# Shaping a minibinder around a tryptophan in a DUF357 domain

A tryptophan is the most distinctive residue at this site on the DUF357 domain-containing protein, where it shares a helical surface with other hydrophobic side chains and several glutamates. The binder is a 93-residue miniprotein. All structures and effects on binding described here come from computer prediction, with no laboratory measurement behind them.

Target sequence: MEKLKEETLKMLEKIEPLVDRIKITDEKGEEMLTNMKAYIADSKHFLNNKDFIKAFESVVWSWAILEICEELEVLKIEK

Starting binder sequence: SLRELMEEARELIRYLIEFRAETDDEEEIEEIRKKAINLAKVAKLSAIKGSSSRLRRYLIEAIEIAIEIAKSRGNDEAVRRAEEILKEVRSSS

Co-folded model of the target and the binder:
Amino acid sequence: MEKLKEETLKMLEKIEPLVDRIKITDEKGEEMLTNMKAYIADSKHFLNNKDFIKAFESVVWSWAILEICEELEVLKIEK
Amino acid sequence: SLRELMEEARELIRYLIEFRAETDDEEEIEEIRKKAINLAKVAKLSAIKGSSSRLRRYLIEAIEIAIEIAKSRGNDEAVRRAEEILKEVRSSS
């Protein structure tokens, strides 16, 4: 569990600055960005409640959405 | 249905995490992260494209590998749980 918590924190620390630099390039990206942010918020909620399995799962979904959005070119990360 | 398959994808992701949750090995955590992200990507992309057949096929393959790993480790509970997920994936049509 300690390694799972640490990995979850690392994934959150990496994705949050990226989200702040996102520019939507297609209307489909707007809904996906909203979902991505919701999963990030869920991950933090579960982390605060010490549900590290759900916290890790939630941040996994946020990363998966980001990678899909880049592949579909519905958003860009600036800089 | 695609919704039912998405629920099983979530169950498989939780299974992978729970099955490996007691590891202190950083390499194993990294492998779980990679597999979980890829599974989530395939599931979400299939939902966007409306392709339940691709998602079902991928889930079956992933679960069969998970069963082999659980058997090789002698973890009967992990085998039974993965087989339950496989049964649900096959029956969801």
């Amino acid at each position: 569990m300690e390694k799972l918590k640490e990995e979850t924190l690392k994934m959150l620390e990496k994705i949050e600055p990226l989200v702040d630099r996102i520019k939507i390039t297609d209307e489909k990206g707007e809904e996906m960005l909203t979902n991505m942010k919701a999963y990030i918020a869920d991950s933090k909620h579960f982390l605060n409640n010490k549900d590290f399995i759900k916290a890790f799962e939630s941040v996994v979904w946020s990363w998966a959405i980001l990678e899909i959005c880049e592949e579909l070119e519905v958003l860009k990360i600036e800089k | 249905s695609l919704r039912e398959l998405m629920e099983e994808a979530r169950e498989l992701i939780r299974y992978l995490i729970e099955f490996r949750a007691e590891t202190d090995d950083e390499e194993e955590i990294e492998e779980i992260r990679k597999k979980a992200i890829n599974l989530a990507k395939v599931a979400k992309l299939s939902a966007i494209k409306g392709s339940s057949s691709r998602l079902r096929r991928y889930l079956i393959e992933a679960i069969e590998i998970a069963i082999e790993i659980a058997k090789s480790r002698g973890n009967d509970e992990a085998v039974r749980r993965a087989e339950e997920i496989l049964k649900e994936v096959r029956s969801s049509s």

The binder's first helix lies against target Trp61, Glu57 and Ile53, while its second runs from target Glu7 past Phe56 and Val60 to Ile68. Each round is compared with the baseline, the best design so far.

## Round 1: p.Arg14Gln

The substitution p.Arg14Gln is predicted to be severely damaging. In the baseline, Arg14 on the binder's first helix forms a salt bridge with target Glu57; with glutamine, no reliable complex emerges. Glutamine is shorter and neutral, which suggests that this position needs arginine's charge or reach.

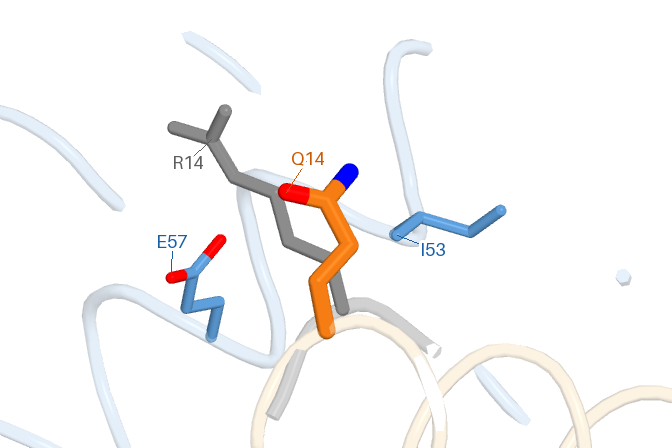
The p.Arg14Gln site beside target Ile53 and Glu57, with the old side chain gray, the new one orange and target residues blue. These views use one predicted model apiece and draw its polar contacts as dashes; some don't hold up in repeat predictions, and the text doesn't count them.

## Round 2: p.Ile13His and p.Leu45Val

Together, p.Ile13His and p.Leu45Val rank far lower. Binder Ile13 rests against target Glu57 and Trp61, whereas binder Leu45 only grazes target Ile68. The variant has no dependable binding mode. A polar ring at the better-packed position is the likelier cause, but the two effects cannot be separated.

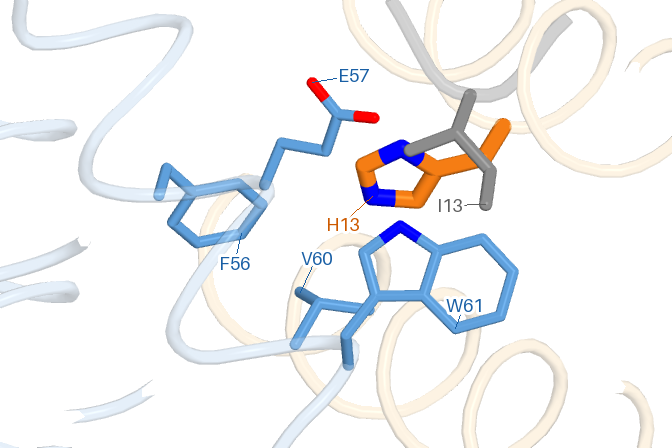
The p.Ile13His variant laid onto the baseline pose, near target Phe56, Glu57, Val60 and Trp61.

## Round 3: p.Glu18Arg and p.Ile37Phe

The pair p.Glu18Arg and p.Ile37Phe is computed to be strongly unfavorable. Binder Glu18 touches target Ile53 in the baseline, and binder Ile37 sits against target Val60 and Trp63. The variant cannot be placed with confidence, and either the reversed charge or the bulky ring could be responsible.

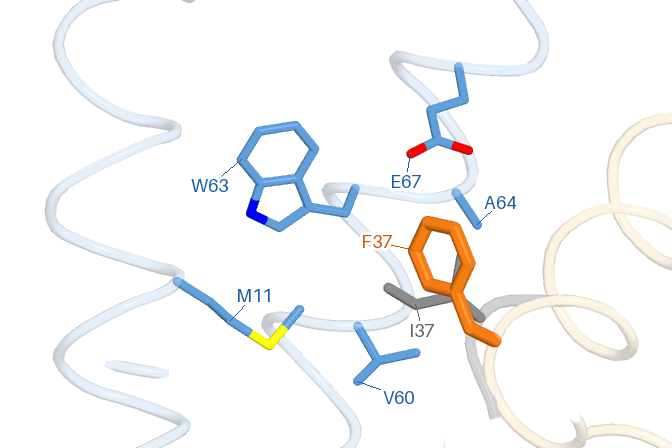
The p.Ile37Phe site among target Met11, Val60, Trp63 and Ala64.

## Round 4: p.Ala36Ser

Here p.Ala36Ser is predicted to be advantageous, and the variant becomes the baseline. On the binder's second helix, serine touches target Val60 just as alanine does, so the local contact does not explain the gain. Elsewhere, binder Ile48 loses its packing against target Met32, while Asp24, in the binder's loop, gains hydrogen bonds to the backbone of target Met1, Glu2 and Lys3. The hydroxyl may shift the binder enough to engage the target's N-terminus.

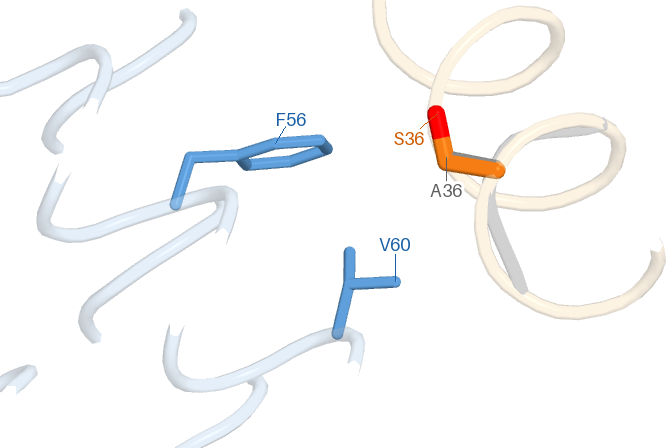
The p.Ala36Ser site beside target Phe56 and Val60.

## Round 5: p.Lys44Asp

With p.Lys44Asp, the design ranks lower. Binder Lys44 lays its long side chain against target Ile68. Aspartate meets target Trp61 instead, and binder Leu45 takes up the Ile68 contact. A short, charged side chain probably suits this hydrophobic patch poorly.

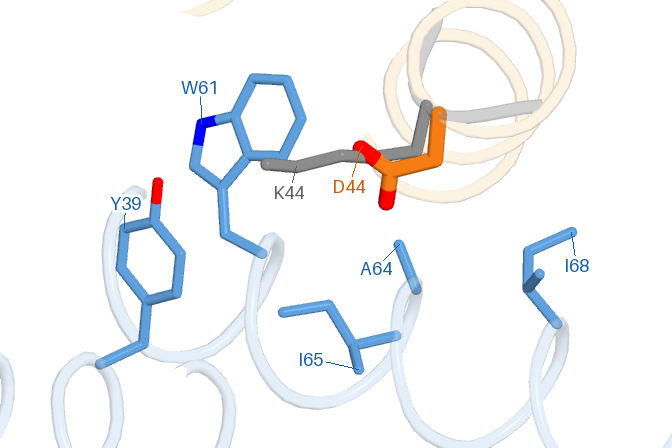
The p.Lys44Asp site near target Trp61, Ile65 and Ile68.

## Round 6: p.Ile17Met and p.Lys44Val

Combining p.Ile17Met with p.Lys44Val is predicted to be highly damaging. Binder Met17 keeps isoleucine's contacts with target Leu4, Ile53 and Phe56 but loses Glu57. Binder Val44 reaches beyond target Ile68 to Trp61, Ala64 and Ile65. Despite that broader packing, binder Asp24 releases the backbone of target Met1 and Glu2, and binder Glu30 approaches the like-charged target Glu7. One substitution or both may be disturbing the binder's seating.

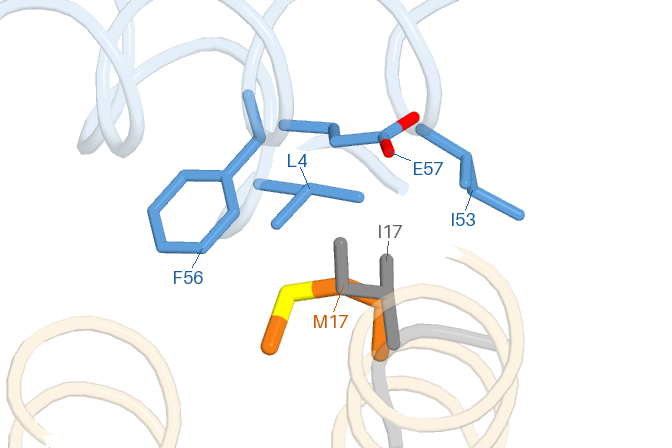
The p.Ile17Met site among target Leu4, Ile53, Phe56 and Glu57.

## Round 7: p.Arg14Glu and p.Asp25Gly

The substitutions p.Arg14Glu and p.Asp25Gly rank much lower. Binder Glu14 finds a salt bridge with target Lys54, but it also puts negative charge beside target Glu57, arginine's former partner. In the binder's loop, Gly25 gives up a faint contact with target Lys3, and Asp24 loses its N-terminal hydrogen bonds. Repulsion would fit round 1, although a more flexible loop may also contribute.

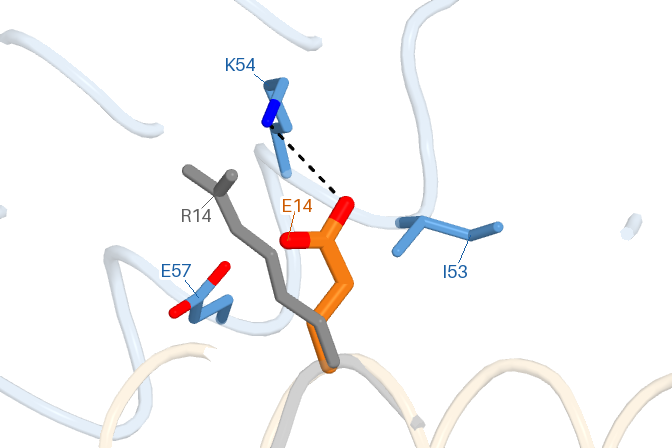
The p.Arg14Glu site near target Ile53, Lys54 and Glu57.

## Round 8: p.Asp24Asn and p.Arg33Gln

A strongly unfavorable result is computed for p.Asp24Asn with p.Arg33Gln. Binder Asn24 merely brushes target Met1, without aspartate's backbone hydrogen bonds. Binder Gln33 still touches target Met11 and Phe56 but lacks arginine's salt bridge to Glu7. Each substitution removes a charge and a polar anchor, so both plausibly matter.

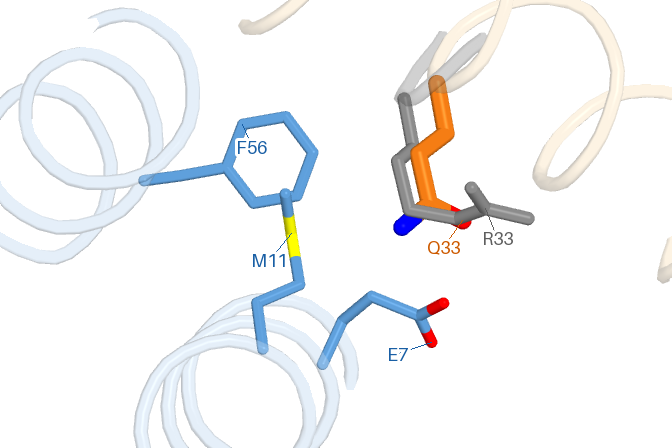
The p.Arg33Gln site near target Glu7, Met11 and Phe56.

## Round 9: p.Ser36Tyr and p.Lys44Ile

Introducing p.Ser36Tyr and p.Lys44Ile is predicted to be very damaging. The baseline's Ser36 and Lys44 contact target Val60 and Ile68, respectively, but the variant yields no trustworthy pose. Tyrosine may be too large for serine's space, and the pairing prevents a separate judgment of isoleucine.

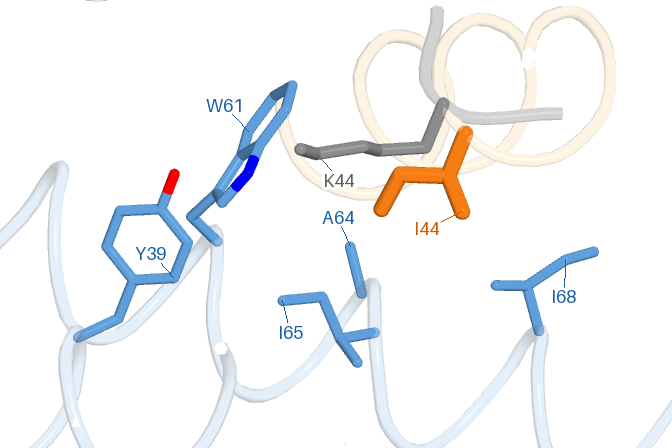
The p.Lys44Ile site near target Trp61, Ala64, Ile65 and Ile68.

## Round 10: p.Glu26Asp and p.Ala40Thr

The variant carrying p.Glu26Asp and p.Ala40Thr ranks far below the baseline. Binder Glu26 has only marginal contact with target Lys3, while binder Ala40 lies directly against target Trp61. The new arrangement is too uncertain to interpret, though a branched threonine crowding the tryptophan is a reasonable guess.

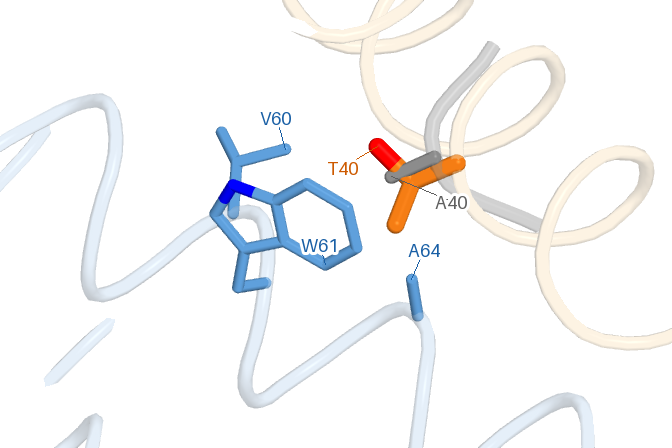
The p.Ala40Thr site facing target Val60, Trp61 and Ala64.

## Round 11: p.Ile17Thr

On its own, p.Ile17Thr is computed to be very unfavorable. Binder Thr17 retains target Leu4, Ile53 and Phe56 as neighbors but loses Glu57. Binder Arg20 gains a contact with target Leu4, while binder Asp24 lets go of the N-terminal backbone. The likely cost is a hydroxyl lodged among hydrophobic side chains.

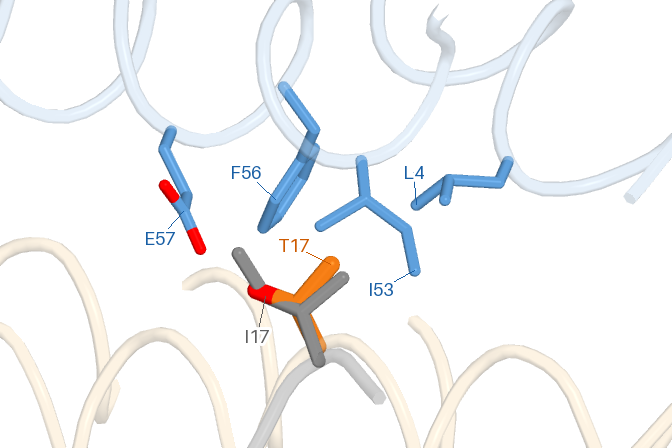
The p.Ile17Thr site among target Leu4, Ile53, Phe56 and Glu57.

## Round 12: p.Arg14Trp and p.Ile17Phe

Prediction marks p.Arg14Trp with p.Ile17Phe as severely damaging. Tryptophan cannot reproduce the binder's salt bridge to target Glu57, and phenylalanine adds bulk where binder Ile17 meets target Leu4, Ile53 and Phe56. No convincing complex forms in the model, and either change could account for that.

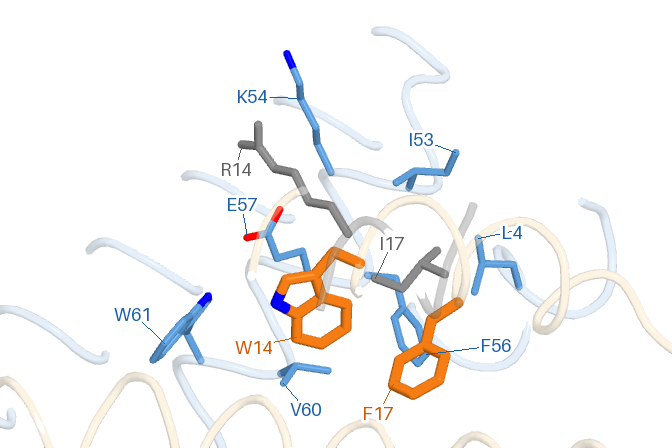
The p.Arg14Trp and p.Ile17Phe variant laid onto the baseline pose, near target Leu4, Ile53, Phe56 and Glu57.

## Round 13: p.Ser36Thr and p.Ile48Phe

Making p.Ser36Thr and p.Ile48Phe together ranks the design much lower. Binder Phe48 turns isoleucine's glancing contacts into packing against target Lys28, Met32 and Leu72, and binder Arg20 gains a salt bridge with target Glu7. However, binder Thr36 scarcely reaches target Val60, and binder Asp24 loses its N-terminal hydrogen bonds. The gains seem to come at the expense of the overall fit.

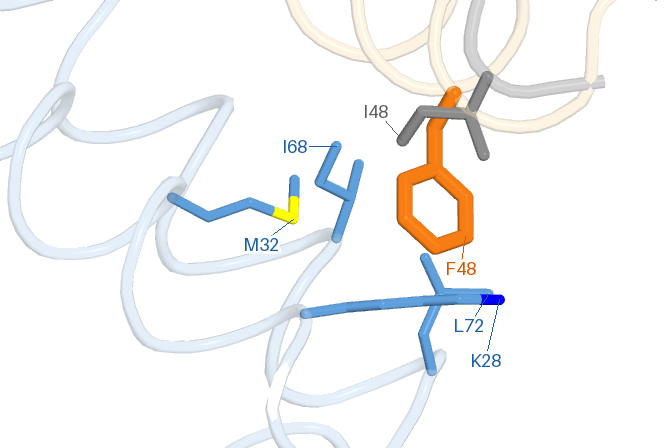
The p.Ile48Phe site near target Lys28, Met32, Ile68 and Leu72.

## Round 14: p.Asp24Glu and p.Ile32Gln

The combination of p.Asp24Glu and p.Ile32Gln is computed to be deeply unfavorable. Glutamate lengthens the binder side chain that holds the target's N-terminal backbone, and glutamine puts a polar group where binder Ile32 covers target Phe56. With no credible pose, neither possible mismatch can be singled out.

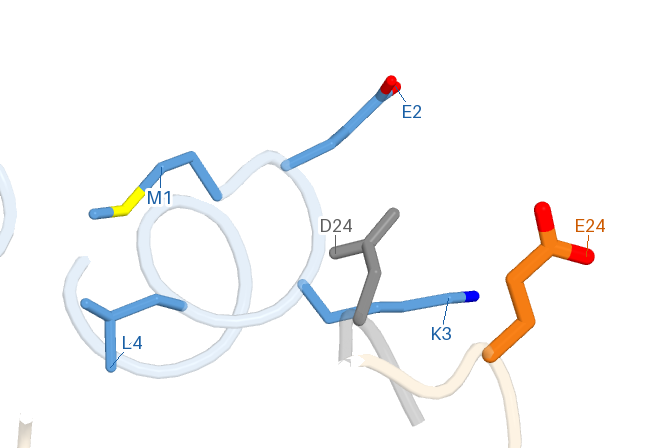
The p.Asp24Glu variant laid onto the baseline pose, beside target Met1, Glu2, Lys3 and Leu4.

## Round 15: p.Ile17Ala and p.Lys44Val

Pairing p.Ile17Ala with p.Lys44Val is computed to be favorable, and both enter the baseline. Binder Ala17 still meets target Leu4, Ile53 and Phe56, and binder Val44 adds target Trp61 and Ile65 to its Ile68 contact. Binder Met6 gains contact with target Trp61, as do binder Arg10 and Ile13 with target Glu57, although binder Asp24 releases target Glu2 and Lys3.

This variant differs from that of round 6 only at position 17, so alanine clearly outranks methionine alongside Val44. A small nonpolar residue may let the first helix settle more snugly. Valine's own contribution is not isolated.

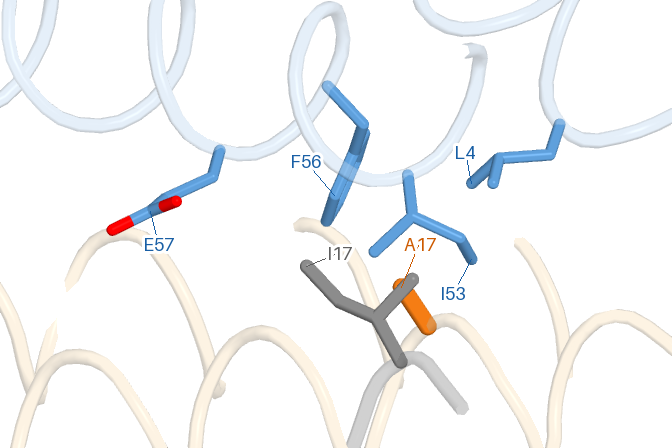
The p.Ile17Ala site among target Leu4, Ile53, Phe56 and Glu57.

## Round 16: p.Met6Val and p.Ile37Leu

With p.Met6Val and p.Ile37Leu, the design ranks higher, and both are carried forward. Binder Val6 keeps methionine's contact with target Trp61. At binder position 37, leucine retains target Trp63 and exchanges Met11 for Ala64. Binder Ile13 gains target Phe56 and binder Asp24 recovers its hydrogen bonds to target Glu2 and Lys3, while binder Arg14 leaves target Lys54. The pair appears to refine the fit without changing its hydrophobic character.

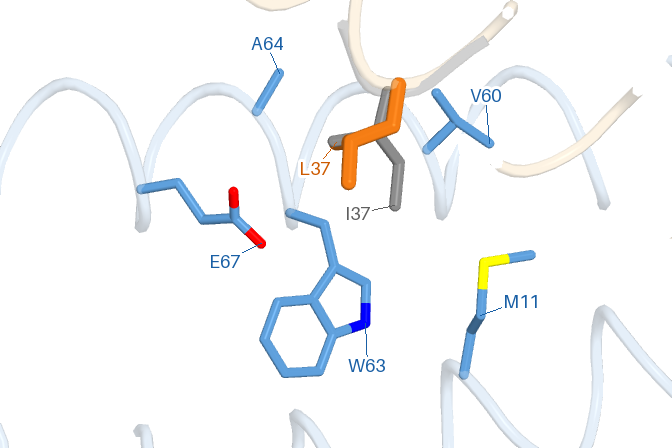
The p.Ile37Leu site among target Met11, Val60, Trp63 and Ala64.

## Round 17: p.Asp25Thr

The substitution p.Asp25Thr is predicted to be tolerated, ranking about level, and the baseline keeps aspartate. Asp25 in the binder's loop has no consistent target contact, and threonine only skims target Lys3, which probably explains the small effect.

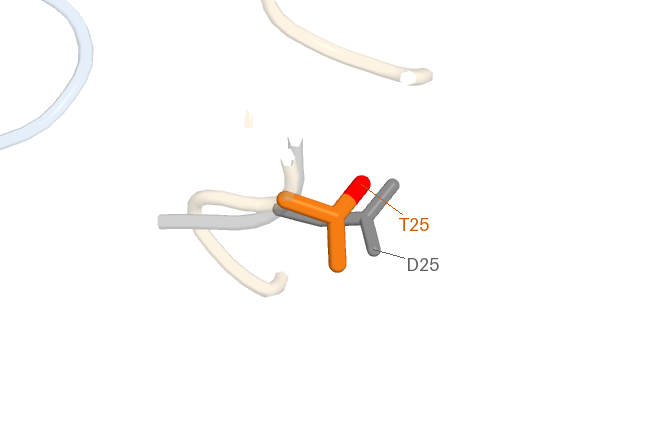
The p.Asp25Thr site, with no target residue close enough to be drawn.

## The resulting design and the target's preferences

The best design is that of round 16, which carries p.Met6Val, p.Ile17Ala, p.Ala36Ser, p.Ile37Leu and p.Lys44Val. It ranks far higher than the start and has a confidently predicted interface.

Final binder sequence: SLRELVEEARELIRYLAEFRAETDDEEEIEEIRKKSLNLAKVAVLSAIKGSSSRLRRYLIEAIEIAIEIAKSRGNDEAVRRAEEILKEVRSSS

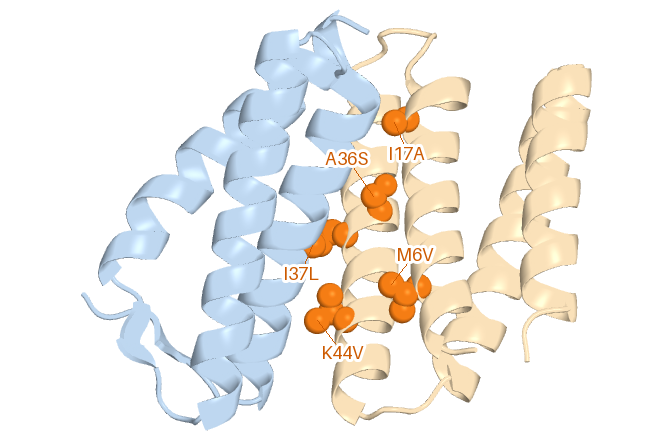
The final complex, with the target pale blue, the binder pale orange and side chains that differ from the start shown as orange spheres.

The predictions favor compact hydrophobic side chains around target Trp61, supplied by binder Val6, Ala40, Ala43 and Val44. Binder Ile13 and Ile32 cover target Phe56, Leu37 meets target Trp63, and Leu45 and Ile48 extend the interface to target Leu72. Small residues do best at two binder positions: serine at 36, against target Val60, and alanine at 17 when accompanied by Val44.

Around this core, the models favor positive charges facing the target's glutamates. Binder Arg10 and Arg14 pair with target Glu57, Arg33 with target Glu7, and Lys41 with target Glu67 and Glu71; among these, only Arg14 is tested alone. Binder Asp24 holds the target's N-terminal backbone, while its neighbor at 25 accepts threonine.

The clearest things to avoid in the binder are loss of Arg14, a polar residue at 17 and aspartate at 44. Evidence from paired substitutions also argues, less firmly, against replacing Asp24 or Arg33, adding polarity at 13 or 32, and adding bulk at 17, 36, 37 or 40. Extra contacts are predicted to be of little use when the rest of the binder no longer sits well.